Side-chain preferences of a nanobody directed at Hippea Hsp20

The target was Hsp20 from Hippea, a small heat shock protein, or possibly one domain of it. The site comprised a loop and neighbouring strands that mix polar and hydrophobic side chains. All structures and binding effects described here were computed, and none was measured.

Target sequence: MSQAIREIVRLLLIEKGPLWEPPCDIFEHKGVFTIELEITDLDTNKLSININDGKKITITGVKHKTIFKSSNYLRAERFFGSFKKQLDLPCSVRLKNIDYSDGILKITLIKE

Starting nanobody, 112 residues: EVQLVESGGGLVQAGGSLRLSCVASGIDVEYASLAWYRQPPGNERDWVATIGIWNIDYADSVKGRFTVSRDNAKNTLYLQMNSLEPEDTATYYCWDRFDDIWGQGTLVTVSS

Backbone model:
Amino acid sequence: MSQAIREIVRLLLIEKGPLWEPPCDIFEHKGVFTIELEITDLDTNKLSININDGKKITITGVKHKTIFKSSNYLRAERFFGSFKKQLDLPCSVRLKNIDYSDGILKITLIKE
Amino acid sequence: EVQLVESGGGLVQAGGSLRLSCVASGIDVEYASLAWYRQPPGNERDWVATIGIWNIDYADSVKGRFTVSRDNAKNTLYLQMNSLEPEDTATYYCWDRFDDIWGQGTLVTVSS
């Protein structure tokens, strides 16, 4: 328990350390692909989406969390800070829309 | 491979205007979180502005005088600098936050 808490606190202080990955659903309907990432408190100025070779999608960003420095944390499981999700789609796509509401980042892509 | 190349710097009189360019490759400026920083002679780099997918934020010292924009067809980020003051003298850099890539910089000198 104390080792796991110490490790989580150490990762919280690393700006370029290990990136966490948001939970993700991907689904398709008639050539339209939808990616949904579960991310609360997304920093809307610190989000990047890149498509390489038409089908390799990289999503990077930052999730905020208030840290209470004077508190004794008994459990610290919530992810925050820099995240990265890399996805390969089965075909070439182009980005159509990006929306964020209710803690869900929704990316809509269209088959080329 | 991500590359950023700044240009458009030069010597300008106080009260004048200048537009800087940052040509990107390896990323899509439309969907990236990018920033302008500047380094005055003998000082640390200072944040100037950030452009994200939905928002643009400016440092207080440049609000109302500087405008960030992008030309997605040319994959280029711009910094329009108006009402320049000698204190704006610096080397200006564009920065790709998530790849941690800096351009080489372009020097702006504002004479009194």

Residues were numbered sequentially along each chain, without an antibody scheme. The target's loop ran from T44 to L47, and its strands contributed S48, I49, N50, T58, T60, L95, I98, D99, Y100 and L105. Each mutant was made from, and compared with, the working design, meaning the best so far. Mutations always refer to the binder.

1. The first mutant combined A32L and A33's introduction, S33A, in CDR1 with W54F in CDR2. A32 had grazed target L47 and S48, S33 had hydrogen-bonded to the target N45 backbone, and W54 had rested on target T44, L47 and I98. Following these mutations, predicted binding was greatly enhanced, and all three were retained. L32 settled against target S48, and F54 additionally reached target Y100. A33 gave up the N45 bond but kept its backbone bond to target S48. Better nonpolar packing may have outweighed that loss, although no mutation was isolated.

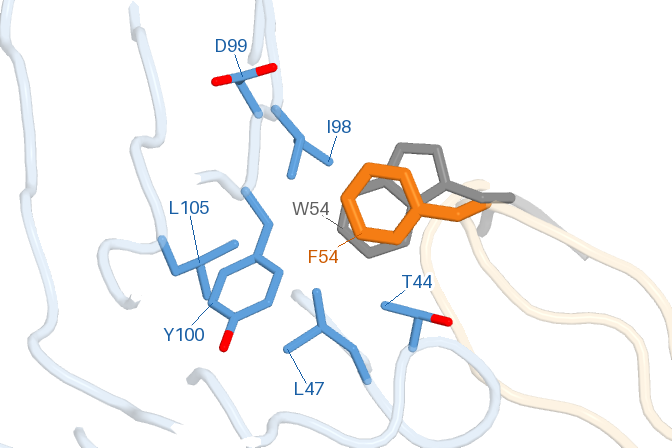
W54F beside target T44, L47, I98 and Y100, with the old side chain gray, the new one orange and target residues blue. Only one of the repeated predictions is pictured each time, with dashes for its possible hydrogen bonds; the text follows the consensus of the predictions, so the two can differ.

2. Next came A33Q, I53Y and D57L. A33 had lain against target K46, I53 against target L47, I49 and I98, and D57 had hydrogen-bonded to target N45. Here the mutations sharply lowered predicted binding. No reliable complex emerged; crowding by the larger side chains and loss of a polar partner were both plausible causes.

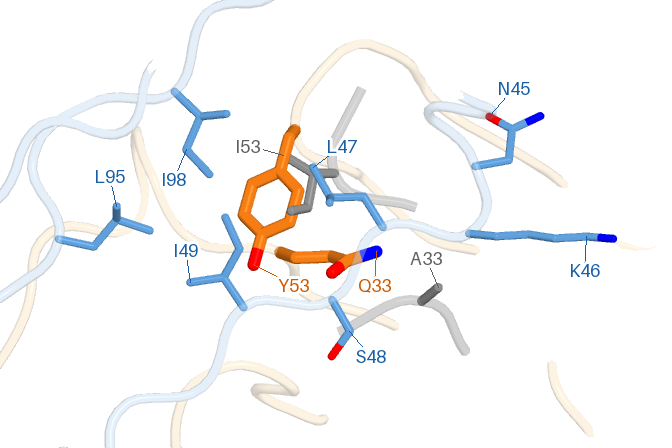
I53Y and A33Q near target K46, L47, I49 and I98.

3. Y31F, in CDR1, was paired with A33Q. Y31 had shared a backbone hydrogen bond with target I49 while contacting I49, L95 and I98, and A33 had adjoined target K46. The pair likely disfavored complex formation, and strongly. The binder could not be placed with confidence. A33Q, shared with the previous mutant, suggested limited room at that position, though the missing tyrosine hydroxyl could also have mattered.

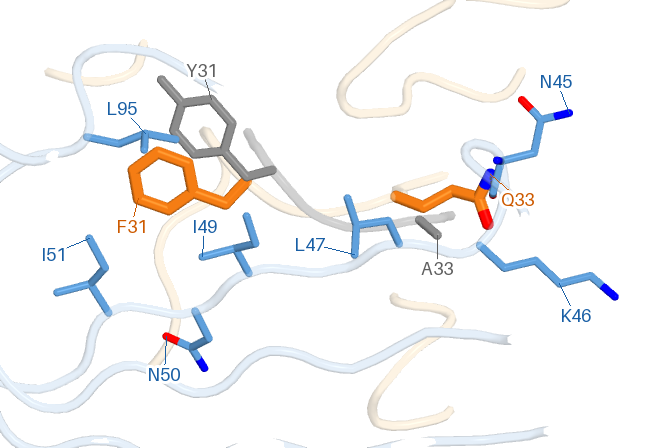
Y31F and A33Q near target K46, I49 and L95.

4. L32M and D57T were combined with R97N in CDR3. L32 had touched target S48, D57 had bonded to target N45, and R97 had leaned on target K46 despite their like charges. Checked in silico, this looked like a major downgrade. M32 still met S48, but T57 and N97 scarcely reached their partners, so shortened reach probably contributed.

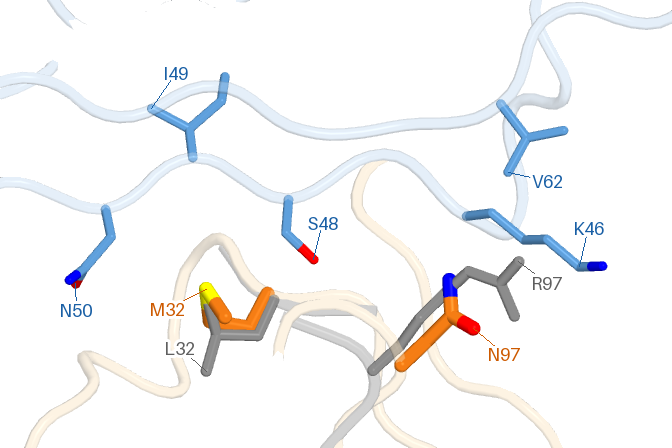
L32M and R97N near target K46 and S48.

5. G52S and F54W both altered CDR2. G52 had only brushed target T44 and N45, whereas F54 had covered target T44, L47, I98 and Y100. For predicted binding, the pair was highly detrimental. Yet S52 hydrogen-bonded to the target T44 backbone and W54 added target D99, while binder T50 lost touch with target N45. These contacts did not readily explain the decline.

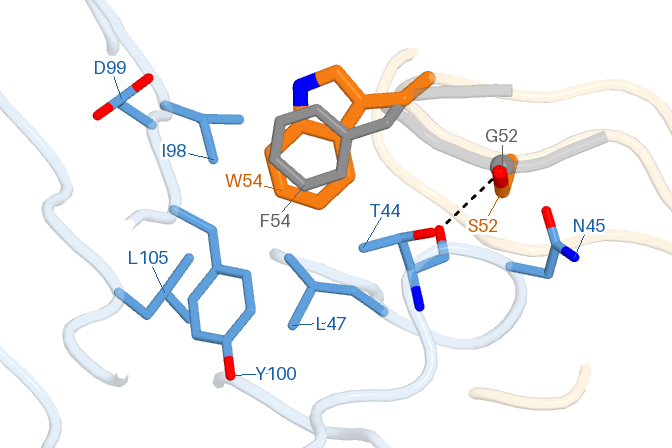
F54W and G52S near target T44, N45, I98 and Y100.

6. The next change was D99S, at a CDR3 residue with no persistent target contact. Its modelled effect was a tighter hold on the target, and it joined the working design. S99 made no steady contact either, so any explanation, such as altered charge or loop conformation, remained conjectural.

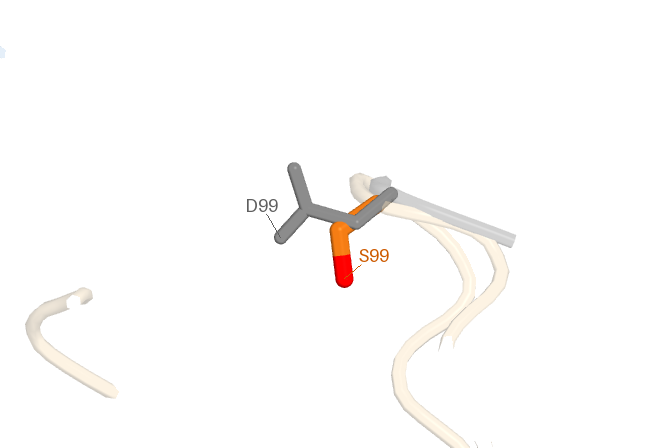
D99S, with no target residue close enough to be drawn.

7. I53V was tested with R97F. I53 had spanned target L47, I49 and I98, and R97 had lain along target K46. Following these mutations, predicted binding was greatly reduced. V53 no longer reached I49. F97 met target K46 and V62, but binder I27 and F98 lost target N50, and F98 also lost T58. Thinner packing across the strands was a possible cause.

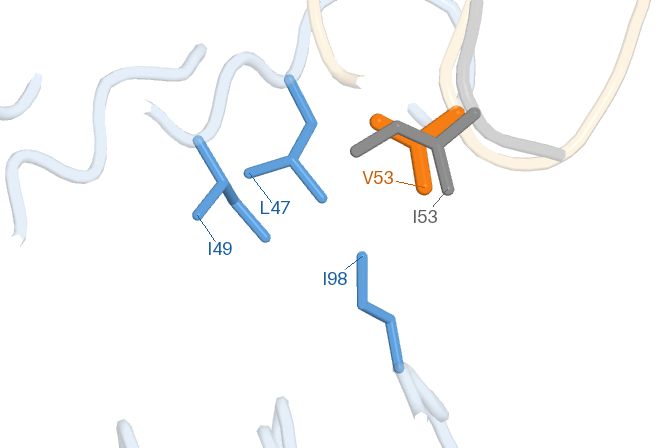
I53V near target L47, I49 and I98.

8. This mutant carried A33S, N55S and R97H. A33 and R97 had both contacted target K46, and N55, in CDR2, had hydrogen-bonded to target T44 and N45. Here computed binding fell steeply. No dependable binding arrangement was found. Serine may have been too short to replace the asparagine's bonds, but the three effects could not be separated.

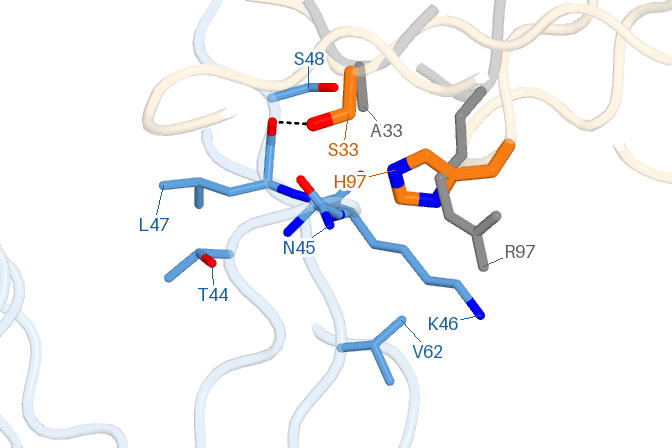
A33S and R97H near target N45, K46 and S48.

9. R97D and F98Q changed adjacent CDR3 residues. R97 had flanked target K46, and F98 had lain across target S48, N50, T58 and T60. The pair likely disfavored complex formation. D97 hardly touched K46, while Q98 hydrogen-bonded to target T60 and the backbones of S48 and T58. The new bonds apparently did not compensate for the lost packing.

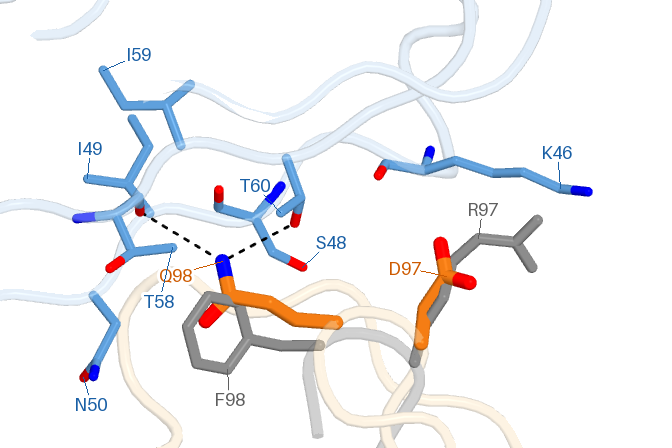
F98Q and R97D near target K46, S48, T58 and T60.

10. R97D was then made alone, reversing the charge that sat against target K46. In silico, it looked like a downgrade. The short aspartate made only marginal contact with the lysine. Arginine's long aliphatic stem may therefore have been worth more than its repulsion cost.

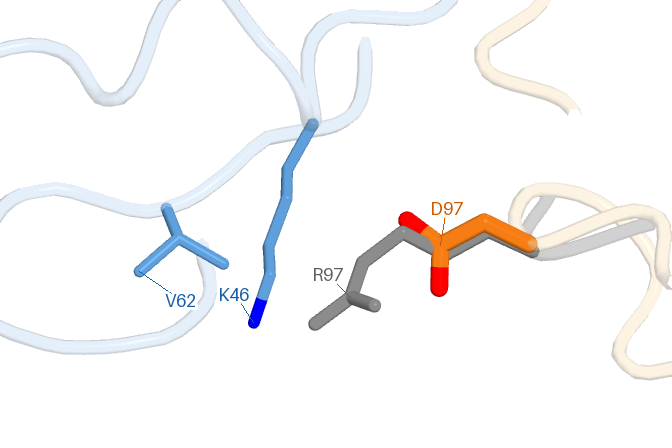
R97D near target K46 and V62.

11. I27R and Y31F both lay in CDR1, where I27 had contacted target N50 and Y31 had met target I49, L95 and I98. For predicted binding, they were severely detrimental. The complex could not be modelled reliably. Y31F had now featured in two such losses, hinting at a role for the hydroxyl without isolating it.

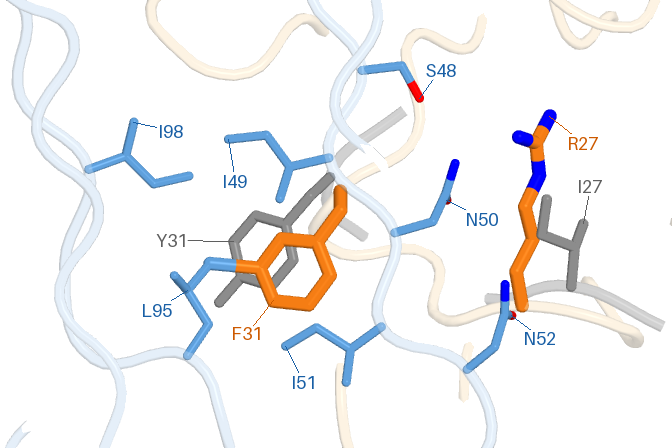
Y31F and I27R near target I49, N50, L95 and I98.

12. The changes here were L32V and D57W. L32 now only skimmed target L47, S48 and I49, while D57 bonded to target N45. The modelled hold on the target became much looser, with no trustworthy placement. Tryptophan may have been too bulky to serve as N45's polar partner, though valine's branching could also have disturbed CDR1.

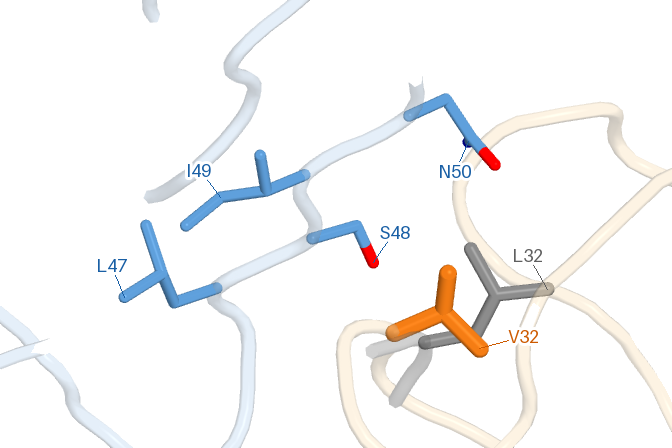
L32V near target L47, S48 and I49.

13. A33T was combined with D57N. A33 had touched target K46 and bonded through its backbone to target S48, and D57 had bonded to target N45. Following these mutations, predicted binding was enhanced, and both were carried forward. T33 kept those contacts and added a hydrogen bond to the target L47 backbone, while N57 preserved the N45 bond without a charge. Either could have supplied the gain.

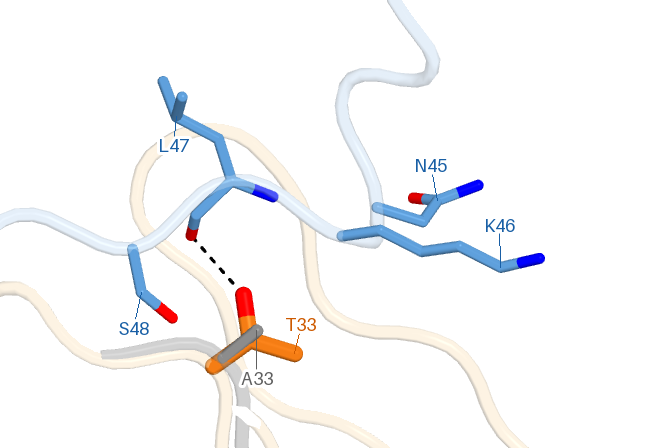
A33T near target K46, L47 and S48.

14. D28P, in CDR1, accompanied I53V and F54N. D28 had lightly touched target N50, I53 had met target L47, I49 and I98, and F54 had covered target T44, L47 and I98 through Y100. Here predicted binding dropped sharply, and the binder's position was uncertain. Reduced hydrophobic coverage was a likely contributor, and proline may have strained the loop.

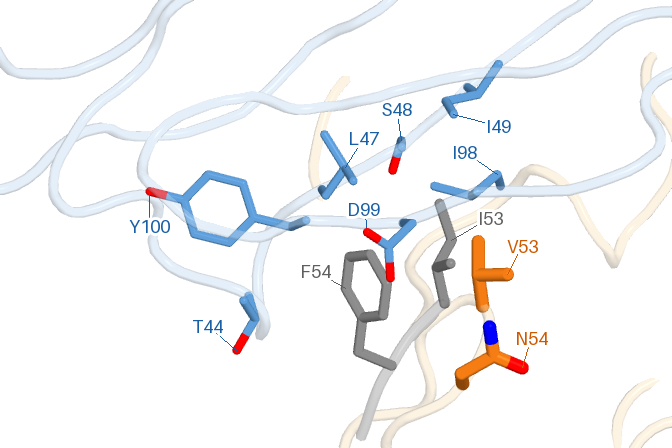
F54N and I53V laid onto the earlier design's pose, near target L47, I49, I98 and Y100.

15. Y31H, I53W and N55R were introduced together. Y31 and I53 had shared target I49 and I98, and N55 had bonded to target T44 and N45. The combination likely disfavored complex formation to a large degree. No credible pose resulted, perhaps because tryptophan and arginine crowded the site while histidine covered it less well.

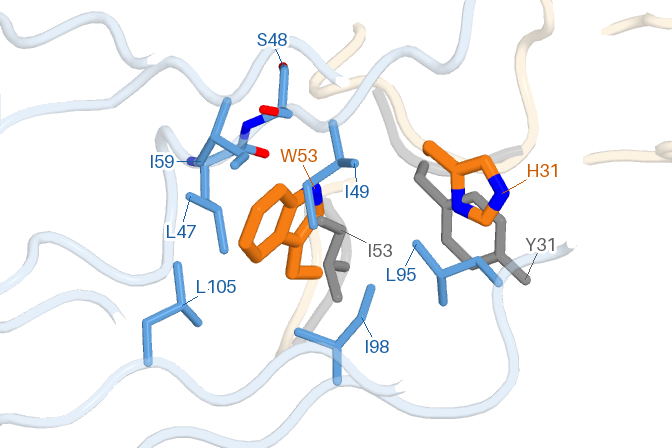
Y31H and I53W laid onto the earlier design's pose, near target I49, L95 and I98.

16. F54G removed the ring that had rested on target T44, L47, I98, D99 and Y100. Checked in silico, it looked like a severe downgrade, leaving no well-defined complex. This single mutation suggested that the ring was an anchor, although glycine's flexibility could also have contributed.

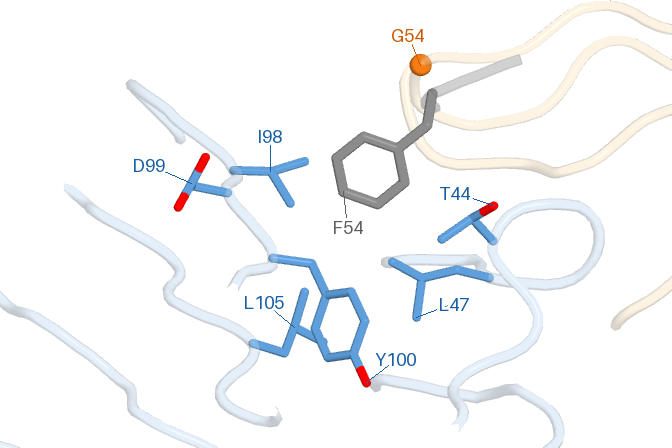
F54G laid onto the earlier design's pose, near target L47, I98 and Y100.

Mutant 13 was the best overall, carrying A32L, S33T, W54F, D57N and D99S relative to the start. Its interface was modelled with confidence, and its predicted binding was far better than the starting nanobody's.

Final sequence: EVQLVESGGGLVQAGGSLRLSCVASGIDVEYLTLAWYRQPPGNERDWVATIGIFNINYADSVKGRFTVSRDNAKNTLYLQMNSLEPEDTATYYCWDRFSDIWGQGTLVTVSS

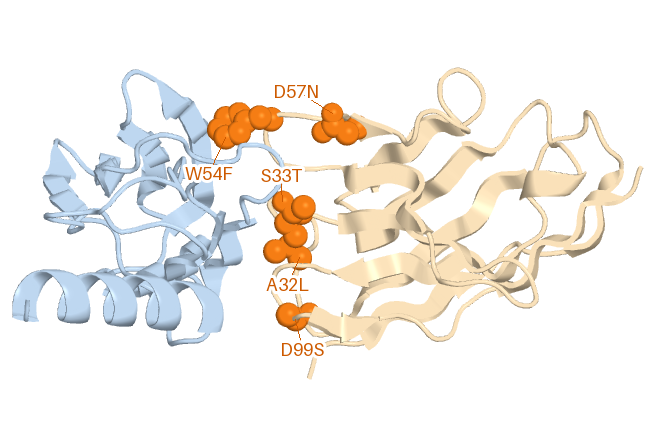
The final complex, with the target pale blue, the binder pale orange and side chains differing from the start as orange spheres.

Overall, the predictions favored covering target L47, I49, L95, I98 and Y100 with binder Y31, a medium aliphatic residue at 53 and a phenyl ring at 54. They favored compact hydrogen-bonding side chains, binder T33, N55 and N57, along the target loop, with backbone bonds to target S48 and I49. In CDR3, the preferred residues were a long arginine at 97 against target K46, an aromatic at 98 over the strands, and serine rather than aspartate at 99. The predictions argued against removing the ring at 54 or shortening 97 merely to oppose the lysine's charge. Less certainly, since these mutations came in combinations, they disfavored bulk at 33, 53 and 57 and replacing Y31 or N55.